# Changing a nanobody against a Chloroflexota glutaredoxin domain-containing protein

Target sequence: MPNTEQPPADGVAIVYTHPTCGYCVLLKEDLSKDQIEYREIDVSKEPEKWSEVERLSGGDKITPVMVTATGEVEIGYKGIGCNYG

Starting nanobody (VHH): QVQLVESGGGLVQAGGSLRLSCAASGRTDSLAGTGWFRQAPGKEREFVAAIESILGNTYYADSVKGRFTISRDNAKNTVYLQMNSLKPEDTAVYYCAAARIFRSGDYRAEYYNYWGQGTQVTVSS

This is the structural model for those sequences.
């Protein structure tokens, strides 16, 4: 079963990132290249957002994590992320 | 859905070398990383090395850095562990493992979804 979430209210993807994780950079580059709008939440600046990352990922402090415009949850960049737990 | 088969183990004298192979088959396009773990009798399984599928970054346990090299041949769906300067302390069953989600910085065995049957490496003094 694919991971799903309630779609973002404004139809804009949400990407949780950390500045020390190179896979976050790769994901953002792909989204920009494909002209996909997203809102970035930098968990190093908003540490309280780790709880949402953990909920979406099934318990991991991992970045990147994306909720797409349609509510699909993607953990990591092509399955690869940085773990901070 | 993914099968991993190790080969290349055996008996070698201290200071010697061996190359382990891990051939993957099945839905290998879903794998984000592949690694090696080892387990000596009476000890917990420990991480040895891993390689992730996108950039090819490699990761090593401190005990093997500088002596072991992990590499990948994508055409053959095979990951290798070149083990040089072997010590008796390297004696263990070596397991290939693969993960659908690869977590850089956290190499606990619980994160790996698929495991091979293991291959014995014995390093004699």
């Amino acid at each position: 079963m694919p991971n799903t979430e309630q779609p973002p209210a404004d139809g804009v993807a949400i990407v949780y990132t950390h500045p020390t994780c190179g896979y976050c950079v790769l994901l953002k580059e792909d989204l920009s290249k494909d002209q996909i709008e997203y809102r970035e939440i930098d968990v190093s600046k908003e540490p309280e957002k780790w709880s949402e990352v953990e909920r979406l990922s099934g318990g991991d402090k991992i970045t990147p994590v994306m909720v797409t415009a349609t509510g699909e949850v993607e953990i990591g960049y092509k399955g690869i992320g940085c773990n901070y737990g | 859905q993914v099968q991993l088969v190790e080969s290349g183990g055996g008996l070698v004298q201290a200071g010697g070398s061996l190359r382990l192979s891990c051939a993957a088959s099945g839905r290998t396009d879903s794998l984000a990383g592949t690694g090696w773990f080892r387990q000596a009798p009476g000890k917990e399984r420990e991480f040895v090395a891993a390689i992730e599928s996108i950039l090819g970054n490699t990761y090593y346990a401190d005990s093997v850095k500088g002596r072991f090299t992990i590499s990948r041949d994508n055409a053959k769906n095979t990951v290798y562990l070149q083990m040089n300067s072997l010590k008796p302390e390297d004696t263990a069953v070596y397991y290939c493992a693969a993960a659908r989600i690869f977590r850089s910085g956290d190499y606990r065995a619980e994160y790996y979804n698929y495991w091979g049957q293991g291959t014995q490496v014995t390093v004699s003094s």

The site on this glutaredoxin domain-containing protein comprised helix residues Y23 and L26, strand residues I75 and I80 through N83, and loop residues D60, I62 and Y77 through G79. The binder's CDR2 lay against target Y23, while its CDR3 paired backbone to backbone with target G79, G81 and N83 and also reached D60.

Every structure and binding outcome here was computed, not measured. Numbering is sequential along each chain. All changes were to the binder, with the starting design as the first lead.

## Round 1: A32S and Y107F

For the A32S and Y107F variant, predicted affinity stayed level with the current lead. In CDR1, A32 had rested on target G79; serine added hydrogen bonds to the K78 and G79 backbone and touched I80. CDR3 position 107 made no lasting contact either way. Neither change was kept.

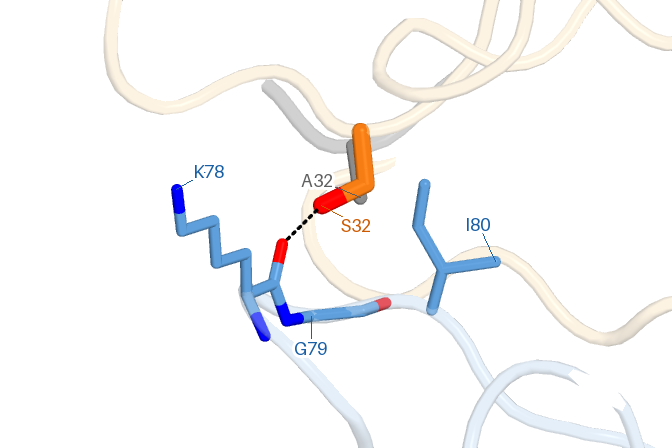
A32S near target K78, G79 and I80, with the old side chain gray, the new one orange and target residues blue. Only one of the repeated predictions is pictured each time, with dashes for its possible hydrogen bonds; only those that persist from model to model count as bonds in the text.

## Round 2: I101V

With I101V in place, the binder was predicted to underperform the current lead. In CDR3, I101 had packed against target I75 and G79. Valine, one carbon smaller, only grazed those residues and I62, suggesting that this hydrophobic patch needed isoleucine's reach.

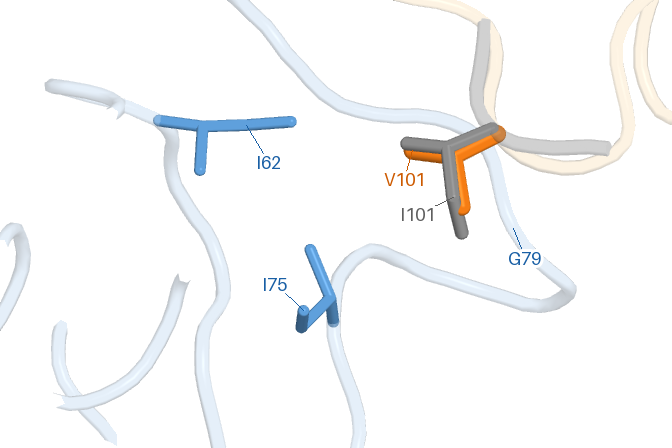
I101V with target I62, I75 and G79.

## Round 3: I54V and I101R

Per the model, binding after I54V and I101R moved sharply downward, and no reliable complex emerged. CDR2's I54 had lain against target Y77, K78 and I80. Putting a charge on the hydrophobic patch under binder 101 was a plausible cause, but shortening 54 could also have contributed.

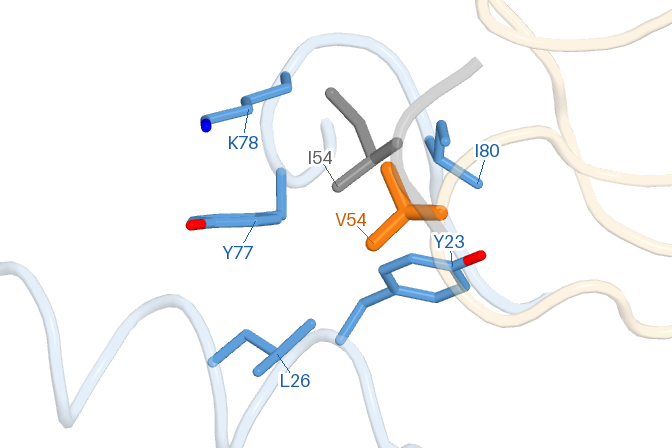
I54V with target Y23, L26, Y77, K78 and I80.

## Round 4: Y111K

For the Y111K variant, predicted affinity rose. In CDR3, tyrosine's hydrogen bond to target D60 became a salt bridge from lysine. Binder R103 already paired with that aspartate, and a second positive charge apparently suited it. This variant became the current lead.

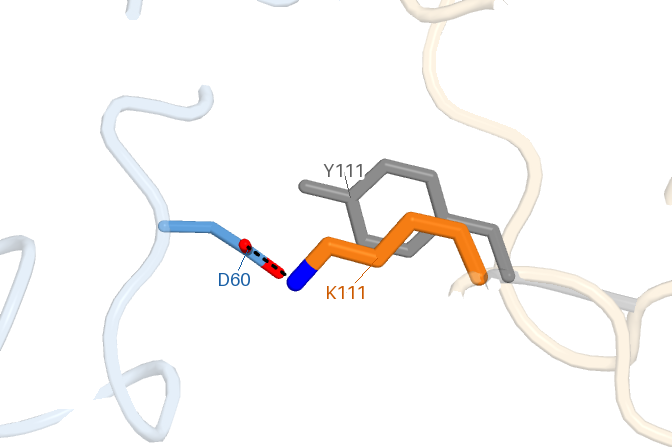
Y111K with target D60.

## Round 5: A32V and R103D

With A32V and R103D, the binder was predicted to fall far short of the current lead and had no dependable placement. R103 had formed a salt bridge with target D60 and leaned on I62, so aspartate probably replaced attraction with repulsion. Valine may also have crowded target G79, where A32 had sat.

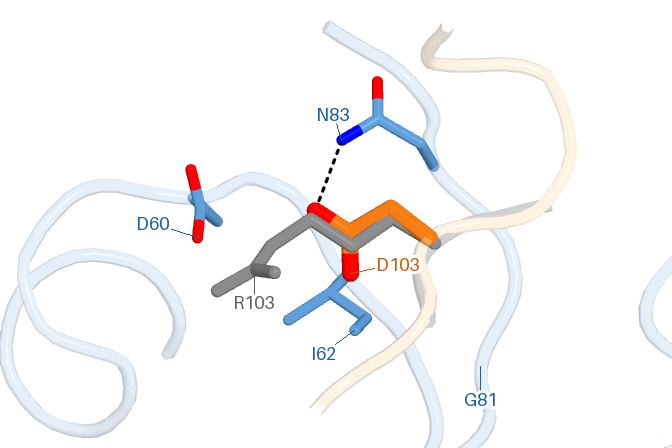
R103D with target D60, I62, G81 and N83.

## Round 6: N57P

Modelled binding dropped steeply after N57P. This CDR2 asparagine had hydrogen-bonded to target Y23, which proline scarcely reached. Proline has no polar side-chain group and restricts the backbone, and either property could have mattered.

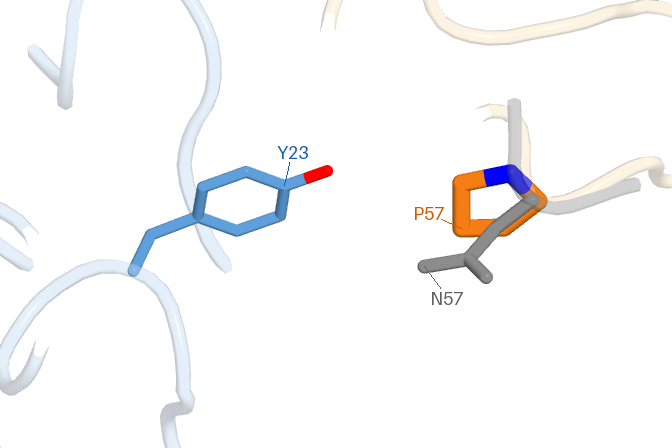
N57P with target Y23.

## Round 7: L55Y

For the L55Y variant, computed affinity fell. Tyrosine kept leucine's packing against target Y23 and L26, but the hydrogen bond from binder N57 to Y23 disappeared. The larger ring may have disturbed the fit of CDR2 around the helix.

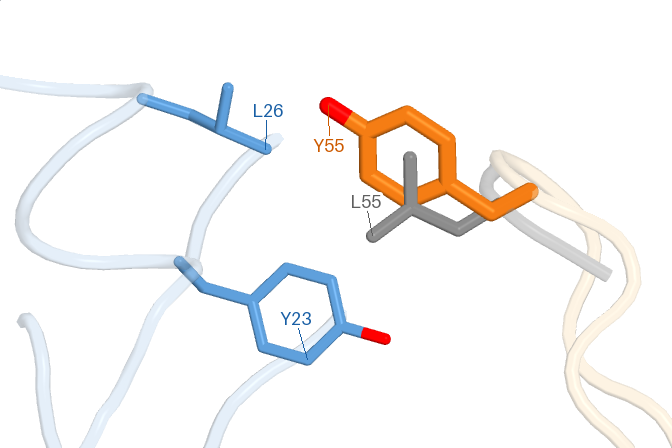
L55Y with target Y23 and L26.

## Round 8: E52D

With E52D in place, the binder was predicted to underperform the current lead badly. Aspartate preserved this CDR2 residue's hydrogen bond to target Y23 and its contact with I80, but no longer packed against Y23. Since the charge was unchanged, glutamate's extra methylene appeared to matter.

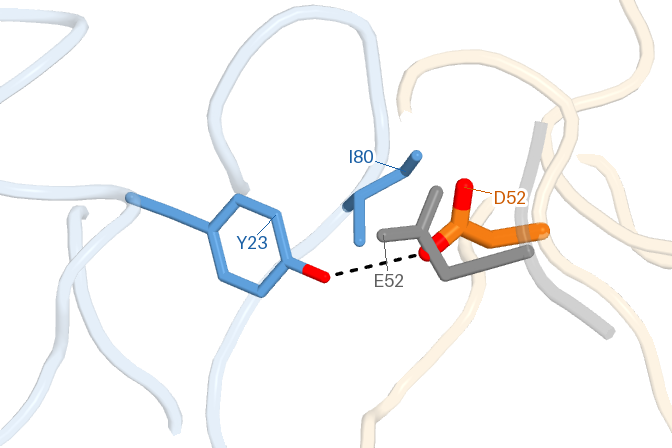
E52D with target Y23 and I80.

## Round 9: I54L

Per the model, binding after I54L moved upward. In the current lead, isoleucine had touched target K78 and I80; leucine lay against Y77 instead. Branching farther from the backbone may have suited that aromatic ring, though the contacts alone did not explain the gain. I54L was carried forward alongside Y111K.

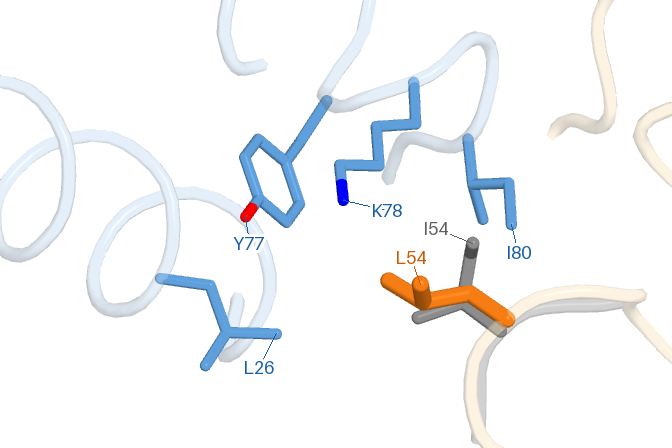
I54L with target L26, Y77, K78 and I80.

## Round 10: G105Y and D106E

For the G105Y and D106E variant, predicted affinity fell sharply. CDR3 position 105 still only brushed target N83, while E106 lost aspartate's packing on N83 and remained near the like-charged D60. Binder S104 lost its backbone bond to N83, and F102 came off I80. New contacts from binder A32 to I80 and R103 to N83 evidently did not compensate.

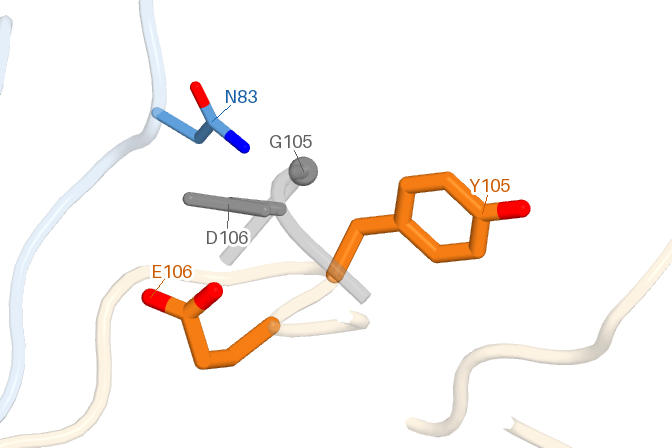
G105Y and D106E with target N83.

## Round 11: R100L

With R100L, the binder was predicted to match the current lead, which was retained. Both arginine and leucine at this CDR3 position lay just at the edge of target G79, so the charge seemed to contribute little.

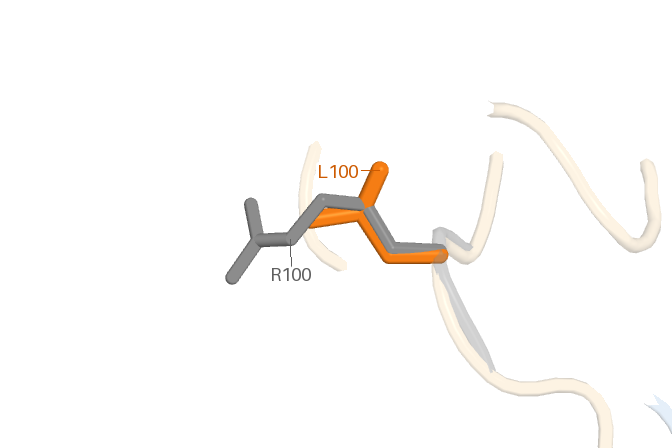
R100L, with no target residue close enough to draw.

## Round 12: R100K

Modelled binding after R100K moved neither up nor down. Lysine kept the charge and the marginal contact with target G79. Binder L55 lost its packing on target L26 at no evident cost. The change was not kept.

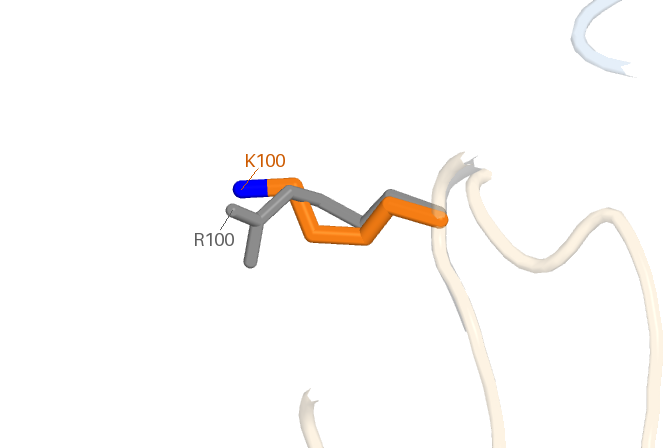
R100K, with no target residue near enough to show.

## Round 13: G105D

For the G105D variant, computed affinity fell far below the current lead. Aspartate, like glycine, hardly touched target N83. As in round 10, binder S104 lost its backbone pairing with N83, F102 left I80 and D106 stopped packing on N83, despite new contacts from R103 and S104 to N83. Two unlike replacements had accompanied the same disruption, suggesting that the loop needed glycine's backbone freedom.

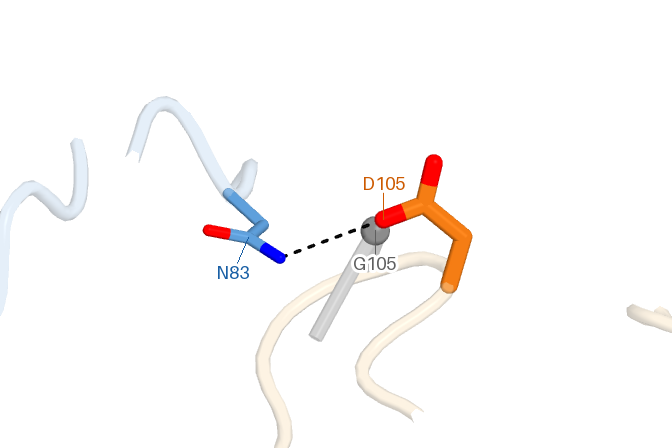
G105D with target N83.

## Round 14: E52L and R103Y

With E52L and R103Y, the binder was predicted to trail the current lead by a wide margin, without a trustworthy bound structure. Leucine could not supply E52's hydrogen bond to target Y23, nor tyrosine R103's salt bridge to D60. Their separate costs remained unknown.

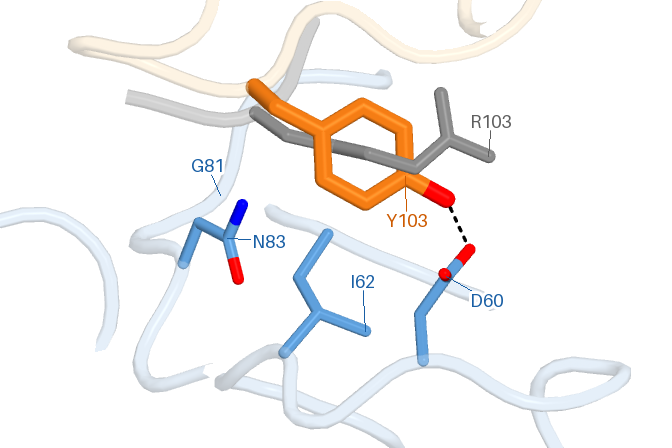
R103Y with target D60, I62, G81 and N83.

## Round 15: S104D and R108Y

Per the model, binding after S104D and R108Y moved steeply downward. In CDR3, D104 kept serine's backbone bond to target G81 but lost the one to N83, and Y108 gave up arginine's faint contact with D60. Packing of binder E52 on Y23 and F102 on I80 also vanished, although A32 reached I80. Either change might have unsettled the strand pairing.

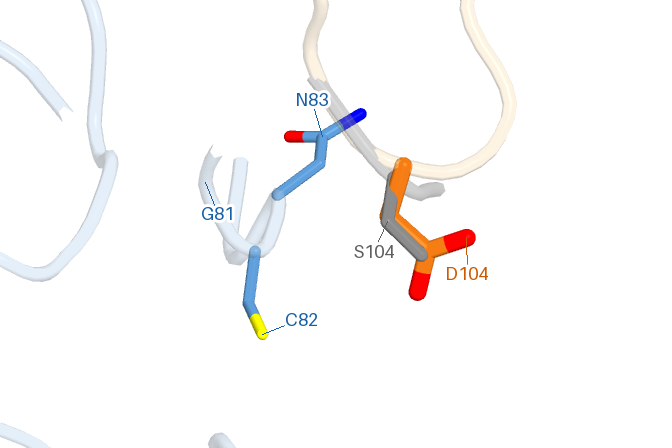
S104D with target G81, C82 and N83.

## Round 16: N57H

For the N57H variant, predicted affinity stayed level, and the current lead stood. Histidine preserved the hydrogen bond to target Y23, though binder E52 no longer packed on Y23, nor L55 on L26. Set against proline, this suggested that position 57 needed a hydrogen-bonding group rather than asparagine specifically.

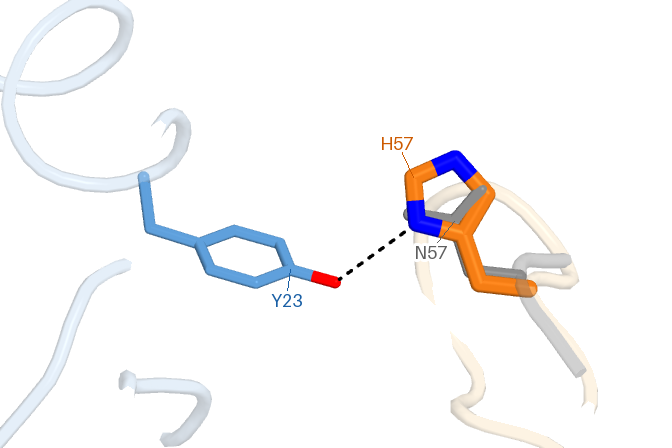
N57H with target Y23.

## Round 17: I101F and D106Q

With I101F and D106Q, the binder was predicted to do far worse than the current lead, and its position was uncertain. Phenylalanine may have been too bulky for I101's place against target I75 and G79. Glutamine removed a like charge near target D60 but may have spoiled D106's packing on N83.

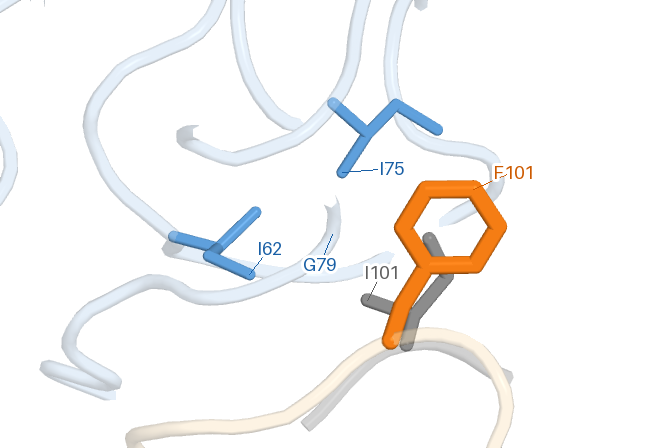
I101F with target I62, I75 and G79, the variant laid onto the earlier design's pose.

## Round 18: R100I

Modelled binding was about unchanged after R100I, which was not kept. Isoleucine, like arginine, only skimmed target G79, consistent with this side chain lying outside the main interface.

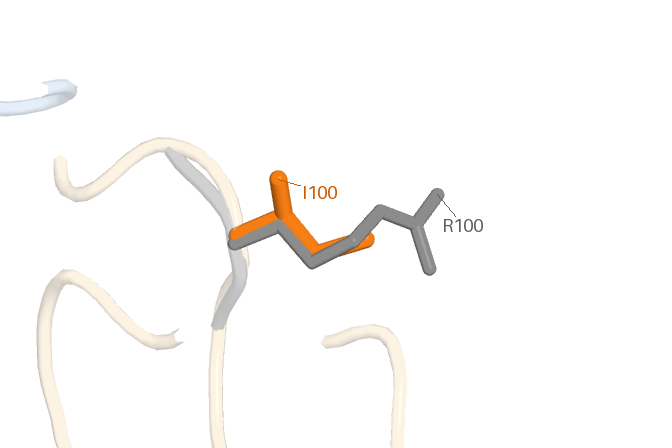
R100I, with no target residue within drawing range.

## Round 19: A32S and N113D

For the A32S and N113D variant, predicted affinity rose, and both changes entered the current lead. Serine kept alanine's packing on target G79 and added hydrogen bonds to the K78 and G79 backbone. CDR3 position 113 had no stable target contact before or after. The same bonds had brought no net gain in round 1, with a different partner change and lead, so neither change could be credited alone.

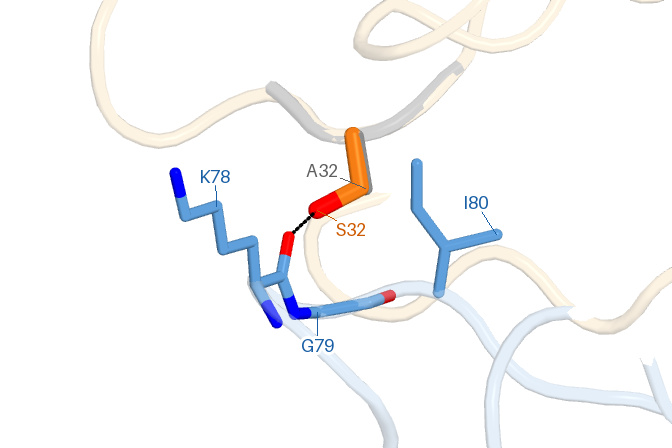
A32S with target K78, G79 and I80.

## The final design

The best design carried A32S, I54L, Y111K and N113D. It was predicted to bind far better than the start, with a confidently modelled interface.

Final sequence: QVQLVESGGGLVQAGGSLRLSCAASGRTDSLSGTGWFRQAPGKEREFVAAIESLLGNTYYADSVKGRFTISRDNAKNTVYLQMNSLKPEDTAVYYCAAARIFRSGDYRAEKYDYWGQGTQVTVSS

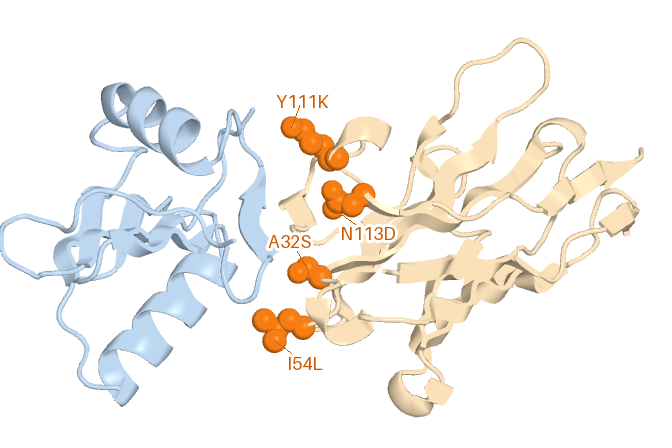
The final complex, with the target pale blue, the binder pale orange and side chains differing from the start as orange spheres.

## What the target wants from a binder

The predictions favored a CDR3 that paired with the target's G79 to N83 backbone through F102 and S104, with glycine at 105. Beside it, they favored isoleucine at 101 against target I75, and positive side chains, R103 and K111, at target D60. The evidence for R103 and S104 came from their contacts and from paired changes only.

Around target Y23, the models favored the full length of glutamate at binder 52, leucine at 55 and a hydrogen-bonding asparagine or histidine at 57. Leucine at 54 suited target Y77. The small polar S32 fitted against the target's K78 and G79 backbone, though its benefit was not separated from that of D113. Position 100 tolerated every replacement tried.

The predictions argued against shortening 52 or 101, putting tyrosine at 55 or proline at 57, and replacing G105. Charged or bulky residues at 101, aspartate at 104 and loss of the positive charge at 103 also looked risky, though each was tested only alongside another change.